Substitutions in a minibinder against Tospovirus resistance protein C

The target is Tospovirus resistance protein C from Solanoideae.

Target sequence: MNARLWWRFPNLEELGLNVKVVPEFPLFPIAEVHSHLHFLTLEFSLTELFDSVGWERYCVFPSNLRHLDLATCFLTEEMVLNIARLKKLESLQLSMGFASMRYCWDVTDVEFAALKYLGLFFMQIEEWKASEESFPVLEKLVISGWPGFKEIKEIPPSFADILTLRRIELFDCMESLGVSAMNIKREIEENTGCDSLQVVIEK

Starting binder sequence: MDREEEEIVKRLERFAEGFDRRDEDVRALRRTARPYFMVSDLIREVEESDGDDDDEKELRKLKKMRKALFRSILRFARRLQ

Co-folded model of the target and the binder:
Amino acid sequence: MNARLWWRFPNLEELGLNVKVVPEFPLFPIAEVHSHLHFLTLEFSLTELFDSVGWERYCVFPSNLRHLDLATCFLTEEMVLNIARLKKLESLQLSMGFASMRYCWDVTDVEFAALKYLGLFFMQIEEWKASEESFPVLEKLVISGWPGFKEIKEIPPSFADILTLRRIELFDCMESLGVSAMNIKREIEENTGCDSLQVVIEK
Amino acid sequence: MDREEEEIVKRLERFAEGFDRRDEDVRALRRTARPYFMVSDLIREVEESDGDDDDEKELRKLKKMRKALFRSILRFARRLQ
């Protein structure tokens, strides 16, 4: 496995990695070497992550990322903080993510300062907690459901206080999530006088 | 058969290569296609294990998951057109 080959290309702007084994050393040990890296995709092996402890300390990302895609990862407090440190991050997509605490993903005390786009695909979480300070400039939210498994039951009601929010798209989600999105839309209209939030619900 | 769906997903991935990788719909299609093949592999493993009652229940859940993933792949691919 040539896990270190990308270190030879300091001018890379985009990188995709398929991580089949638990990292035993930092993925990006010299962060300034990859100061031009703006787009990162990481895909983890599902079976390896269930048996691993402390692996997320090796997943500290280059600080100039604008886009991050993570597939099949545990959203531990440390991993969430590693992502939140990315002060230029505008786009985050999470696929098949697992919460470590009773299927609850709580980012109430975490801020994704520049995040405009959040995609949550096939997440193994039931409860999502956040404050309006968690996503202060969020513009678009996309959620794809996972019928028959753990599914997000509602969008945090605090999303009605995000002044930049313009679009929510839901694909194959449970009914309560759709009701939650429409309640947020209604609350924004009542509070601002403007029907500024588009909600798309598809099955 | 599962084989036909897998071939369709492969063709859609190749189709998506003609678009900007930073496009949100391209990213969504790619993020959904990977789990589709992982679930397909799990289904084959369960089918090879000489099923009992627990295997049959698990197989039904896996097949529902794969079907949902396939529908999502088709939707994201359609949005690229």
């Amino acid at each position: 496995m040539n896990a270190r080959l990308w270190w030879r290309f300091p001018n890379l702007e985009e990188l995709g990695l398929n991580v089949k084994v638990v990292p035993e050393f930092p993925l990006f040990p010299i962060a300034e070497v990859h100061s031009h890296l703006h787009f990162l995709t990481l895909e983890f092996s599902l079976t390896e992550l269930f048996d691993s402890v402390g692996w997320e300390r090796y997943c500290v990302f280059p600080s100039n990322l604008r886009h991050l895609d993570l597939a099949t990862c545990f959203l531990t407090e440390e991993m969430v903080l590693n992502i939140a440190r990315l002060k230029k991050l505008e786009s985050l997509q999470l696929s098949m993510g697992f919460a470590s605490m009773r299927y609850c993903w709580d980012v109430t005390d975490v801020e994704f300062a520049a995040l405009k786009y959040l995609g949550l695909f096939f997440m193994q979480i039931e409860e999502w907690k956040a404050s309006e300070e968690s996503f202060p400039v969020l513009e678009k939210l996309v959620i794809s459901g996972w019928p028959g498994f753990k599914e997000i039951k509602e969008i945090p009601p605090s999303f009605a206080d995000i002044l930049t929010l313009r679009r929510i798209e839901l694909f194959d989600c449970m009914e309560s999530l759709g009701v939650s999105a429409m309640n947020i839309k209604r609350e924004i209209e009542e509070n601002t006088g403007c029907d500024s939030l588009q909600v798309v619900i598809e099955k | 058969m599962d084989r036909e769906e897998e071939e369709i997903v492969k063709r859609l991935e190749r189709f998506a290569e003609g678009f900007d990788r930073r496009d949100e719909d391209v990213r969504a299609l790619r993020r959904t296609a990977r789990p589709y093949f992982m679930v397909s592999d799990l289904i084959r493993e369960v089918e090879e294990s000489d099923g009992d009652d627990d295997d049959e229940k698990e197989l039904r859940k896996l097949k529902k998951m794969r079907k949902a993933l396939f529908r999502s792949i088709l939707r994201f691919a359609r949005r690229l057109q």

All structures and binding effects here are computed, with a model scoring each interface, and none is measured.

Trial 1. R71→P + R79→D, both in binder helix 3. R71 only grazes target D172, while R79 forms a salt bridge with target E169 and lies near target K140. Predicted binding is reduced, and the starting design remains the parent. The model cannot place the variant with confidence. Proline probably disrupts the helix, and aspartate would put a negative charge beside E169, so either substitution could be responsible.

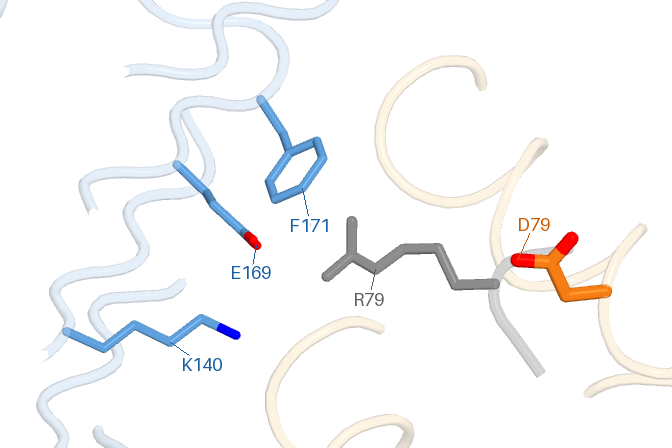
R79→D with target K140, E169 and F171, the variant overlaid on the parent's pose (old side chain gray, new one orange, target residues blue). Only one of the repeated predictions is pictured each time, with dashes for its possible hydrogen bonds; the text counts only contacts that most of the models share.

Trial 2. R27→W + G51→D. In binder helix 2, R27 rests on target F39 and Q93, pairs with D69 and hydrogen-bonds to S91. G51, in a binder loop, has no stable contact with the target. The variant is inferior by the score and is dropped. It has no reliable pose to inspect. Losing the arginine's polar bonds might matter, as might replacing a flexible loop glycine.

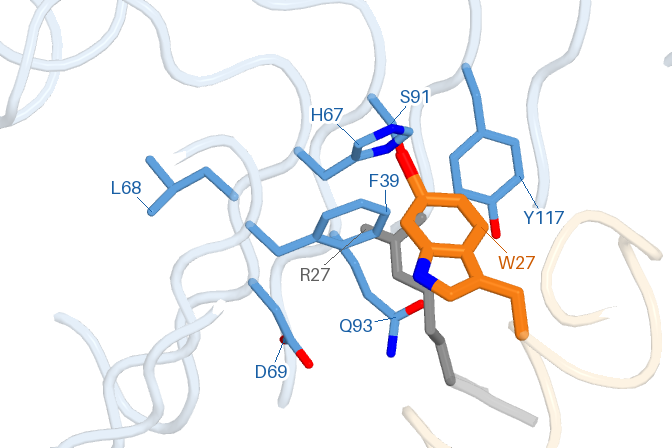
R27→W with target F39, H67, L68, D69, S91, Q93 and Y117.

Trial 3. R27→W + P35→L + L69→I. R27 has the contacts just described, P35 in helix 2 touches target M96, and L69 in helix 3 touches target F122. Predicted binding is greatly improved, and this variant becomes the parent. W27 spreads across the target's strands, contacting F39, H67, L68, D69, S91, Q93 and Y117, while binder R31 takes up a salt bridge with D69. L35 reaches target S95, M96 and F122, and I69 stays on F122. The broad indole plausibly covers this surface better than arginine, and leucine should both add nonpolar contact and suit a helix better than proline, though the shares cannot be separated. Since W27 is accommodated here, the trial 2 result may reflect G51→D, or a need for these accompanying substitutions.

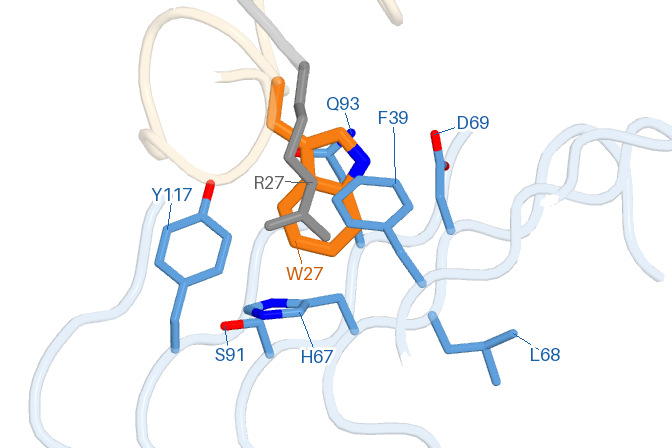
R27→W with target F39, H67, L68, D69, S91, Q93 and Y117.

Trial 4. L35→T + I69→L + R75→N. L35 lies against target S95, M96 and F122, and I69 against F122. R75, in helix 3, leans on target F171 and forms a salt bridge with E202. The combination is predicted to be strongly deleterious, so the parent stays. No dependable pose emerges. Threonine offers less nonpolar surface than leucine, and asparagine lacks the reach and charge of arginine. These two seem likelier causes than I69→L, which restores the starting residue.

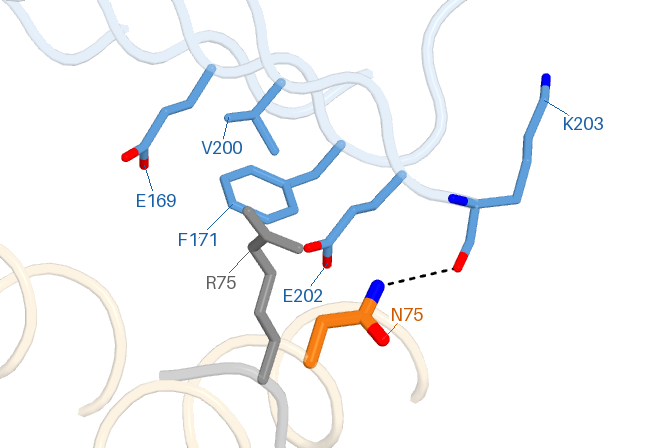
R75→N with target E169, F171, V200, E202 and K203.

Trial 5. R22→K + R71→K. R22, in the loop before helix 2, touches target F39, and R71 now has a salt bridge with target D172. Predicted binding is essentially unchanged, and neither substitution is kept. K22 only brushes target H67, while K71 preserves the bridge. Either positive side chain appears able to serve D172, and the contact from position 22 to F39 seems to count for little.

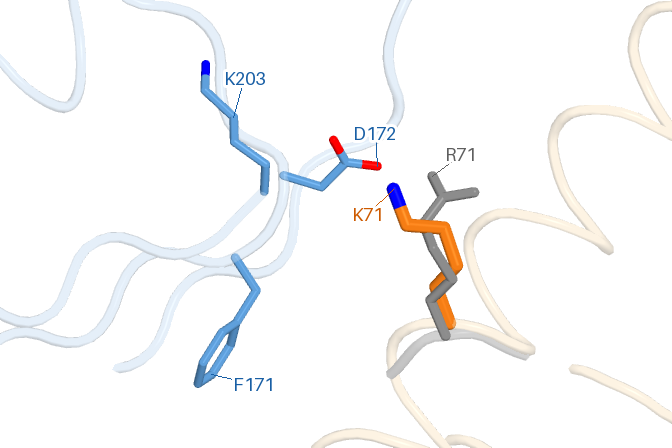
R71→K with target F171, D172 and K203.

Trial 6. R21→Y + R71→W. Loop residue R21 contacts target F39 and forms a salt bridge with E14, and R71 pairs with target D172. This variant is inferior to the parent by the score and is set aside. Y21 still touches E14 and F39 but has no charge to pair, and W71 finds no lasting contact. Binder R75 also loses its bridge to target E202. The lost charge pairs probably explain the decline, as aromatic rings are poor replacements beside acidic residues.

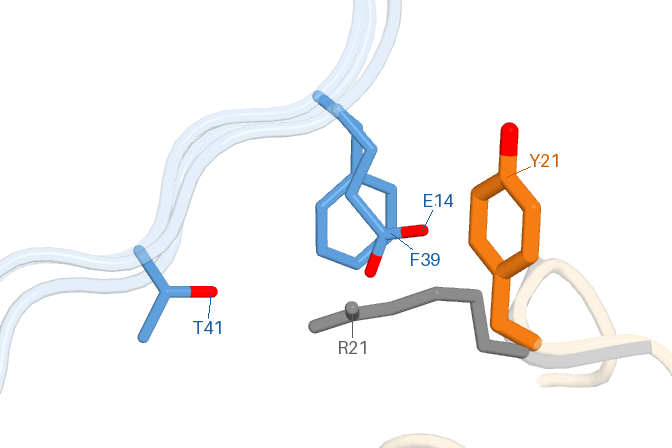
R21→Y with target E14, F39 and T41.

Trial 7. R22→Y alone, replacing the loop arginine that rests on target F39. The substitution is predicted to be neutral and is not retained. Y22 contacts target F39 and H67 and hydrogen-bonds to E14, yet these additions bring no clear benefit. With arginine, lysine and tyrosine all faring alike, the position looks permissive.

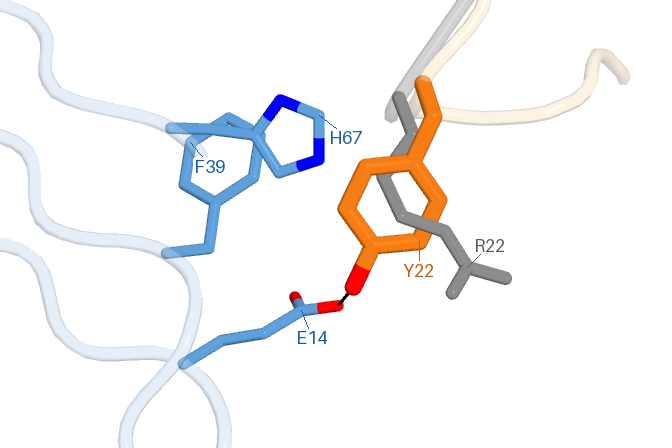
R22→Y with target E14, F39 and H67.

Trial 8. L42→E + E58→R. L42 in helix 2 touches target loop residue L46, and E58 in helix 3 makes no consistent target contact. The pair is superior by the score, and both enter the parent. E42 stays against L46 and also reaches target T47, which R58 just skims. These small changes do not readily explain the gain. A polar side chain may suit this edge of the interface, or the new charges may stabilize the binder itself.

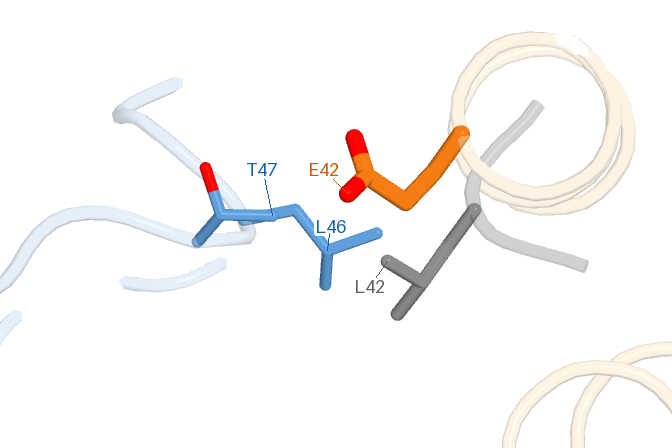
L42→E with target L46 and T47.

Trial 9. E45→R + R71→K. E45 in helix 2 has no persistent contact with the target, while R71 bridges to target D172. Predicted binding is improved, and both substitutions are carried forward. R45 now lies against target T47, and K71 keeps the bridge. Because R71→K was part of a neutral pair in trial 5, the longer reach of R45 is the likelier source, although it is not tested alone.

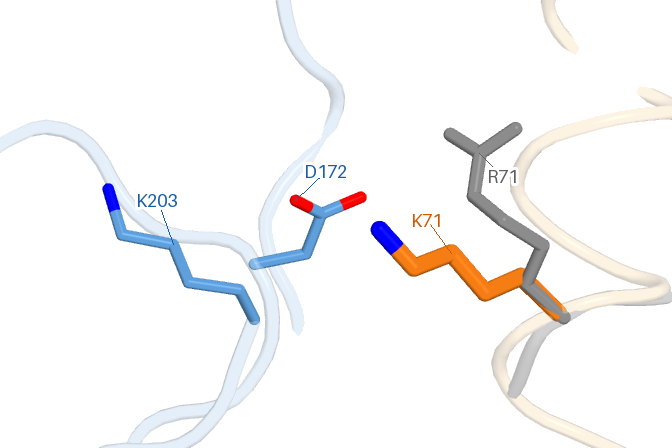
R71→K with target D172 and K203.

Trial 10. W27→L + K61→V. W27 covers target F39, H67, L68, D69, S91, L92, Q93 and Y117 and hydrogen-bonds to D69. K61 in helix 3 lies along target W146 and F149. Predicted binding is sharply reduced, and the parent is kept. L27 touches only H67 and V61 only F149, and a few new contacts elsewhere do not compensate. Leucine is probably too small to cover the tryptophan's patch, though the shorter side chain at 61 may also contribute.

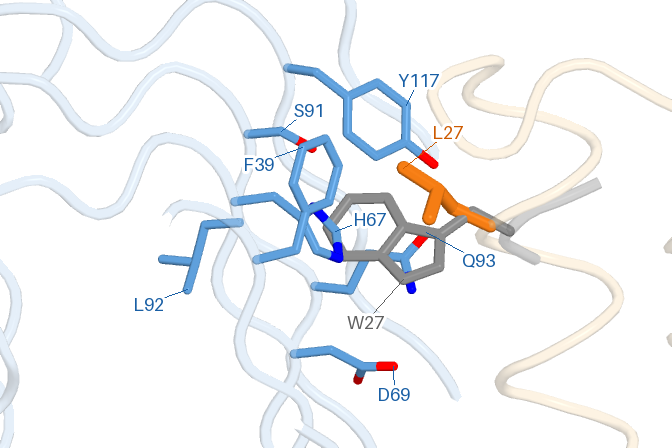
W27→L with target F39, H67, D69, S91, L92, Q93 and Y117.

Trial 11. E24→L. This helix 2 glutamate sits against target Y117 and forms a salt bridge with K140. The variant is about level with the parent by the score and is not adopted. L24 keeps the Y117 contact without the bridge. That charge pair may be worth little, or nonpolar contact with the ring may offset its loss.

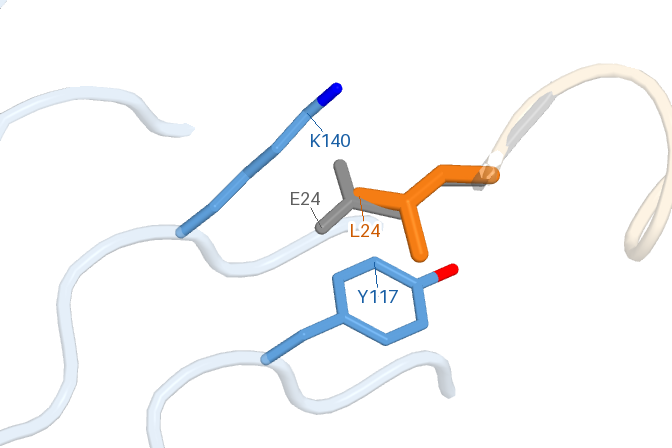
E24→L with target Y117 and K140.

Trial 12. R34→N + L62→V. R34 in helix 2 forms a salt bridge with target E43, whereas L62 in helix 3 has no regular target contact. The pair is predicted to be deleterious and is discarded. N34 hardly reaches E43, and V62 remains off the interface. The missing bridge is a plausible cause, but valine could also weaken the helix or the binder's internal packing.

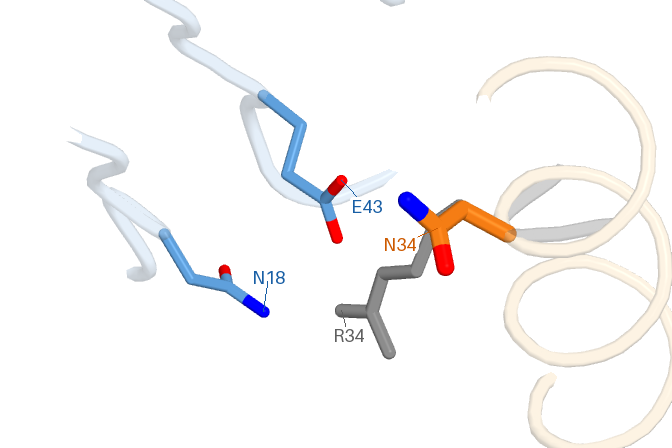
R34→N with target N18 and E43.

Trial 13. T32→F. In the parent, this helix 2 threonine makes only marginal contact with target F122. The substitution is predicted to be beneficial and joins the parent. F32 packs against both target F121 and F122. Nearby, binder W27 trades its hydrogen bond to target D69 for a backbone-mediated one with Q93, and binder R31 shifts toward target A71. The gain belongs to this single substitution, most likely because the ring fills space against an aromatic patch that threonine leaves largely uncovered.

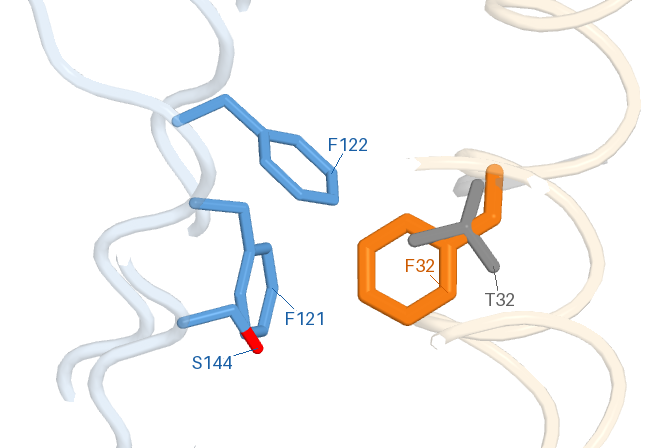
T32→F with target F121, F122 and S144.

Trial 14. M1→G, at the binder's N-terminus, where methionine has no steady contact with the target. Predicted binding is effectively unchanged, and the parent stands. G1 makes no contact either, consistent with a terminus that plays little part in the interface.

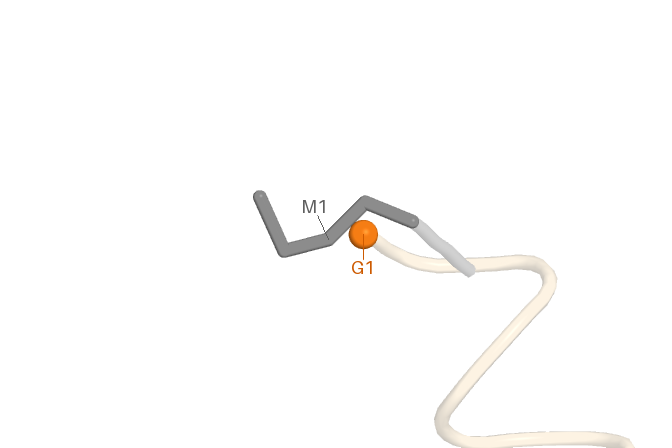
M1→G, with no target residue near enough to draw.

Trial 15. S49→G + S72→A. S49 in helix 2 is off the interface, and S72 in helix 3 lightly touches target F122 and S144. The pair is predicted to be neutral and is not kept. G49 remains out of contact. A72 settles against F122, while binder R75 loses a salt bridge to target D172, so small gains and losses may cancel.

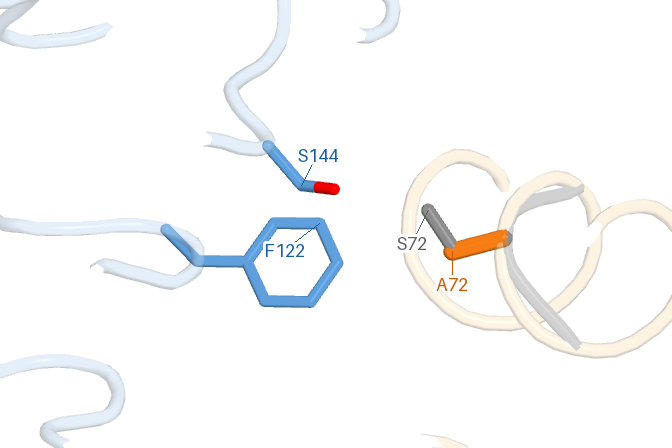
S72→A with target F122 and S144.

The best design is the parent from trial 13, carrying R27→W + T32→F + P35→L + L42→E + E45→R + E58→R + L69→I + R71→K. It is far superior to the start by the score, and its interface is modelled with confidence.

Final binder sequence: MDREEEEIVKRLERFAEGFDRRDEDVWALRRFARLYFMVSDEIRRVEESDGDDDDEKRLRKLKKMRKAIFKSILRFARRLQ

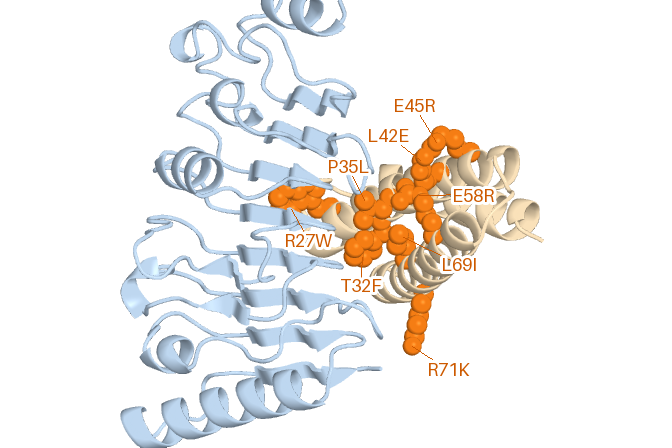
The final complex, with the target pale blue, the binder pale orange and side chains that differ from the start as orange spheres.

The predictions favor large nonpolar side chains along helix 2: tryptophan at binder position 27 over the target strands from F39 to Y117, phenylalanine at 32 against F121 and F122, and leucine at 35 against S95, M96 and F122. Of these, only F32 is established by a lone substitution. Helix 3 extends the packing, with K61 on target F149, M65 on M96 and W146, I69 on F122 and F76 on F171.

Around this patch, the predictions favor long, positive side chains facing the target's acids: binder R21 to E14, R31 to E43 and D69, R34 to E43, lysine or arginine at 71 to D172, R75 to D172 and E202, and R79 to E169. Binder positions 1, 22, 24, 49 and 72 tolerate the alternatives tried. The changes to avoid, all inferred from combined substitutions, are shrinking residues 27, 35 or 61, removing or reversing those positive charges, putting proline into helix 3 and possibly replacing the loop glycine at 51.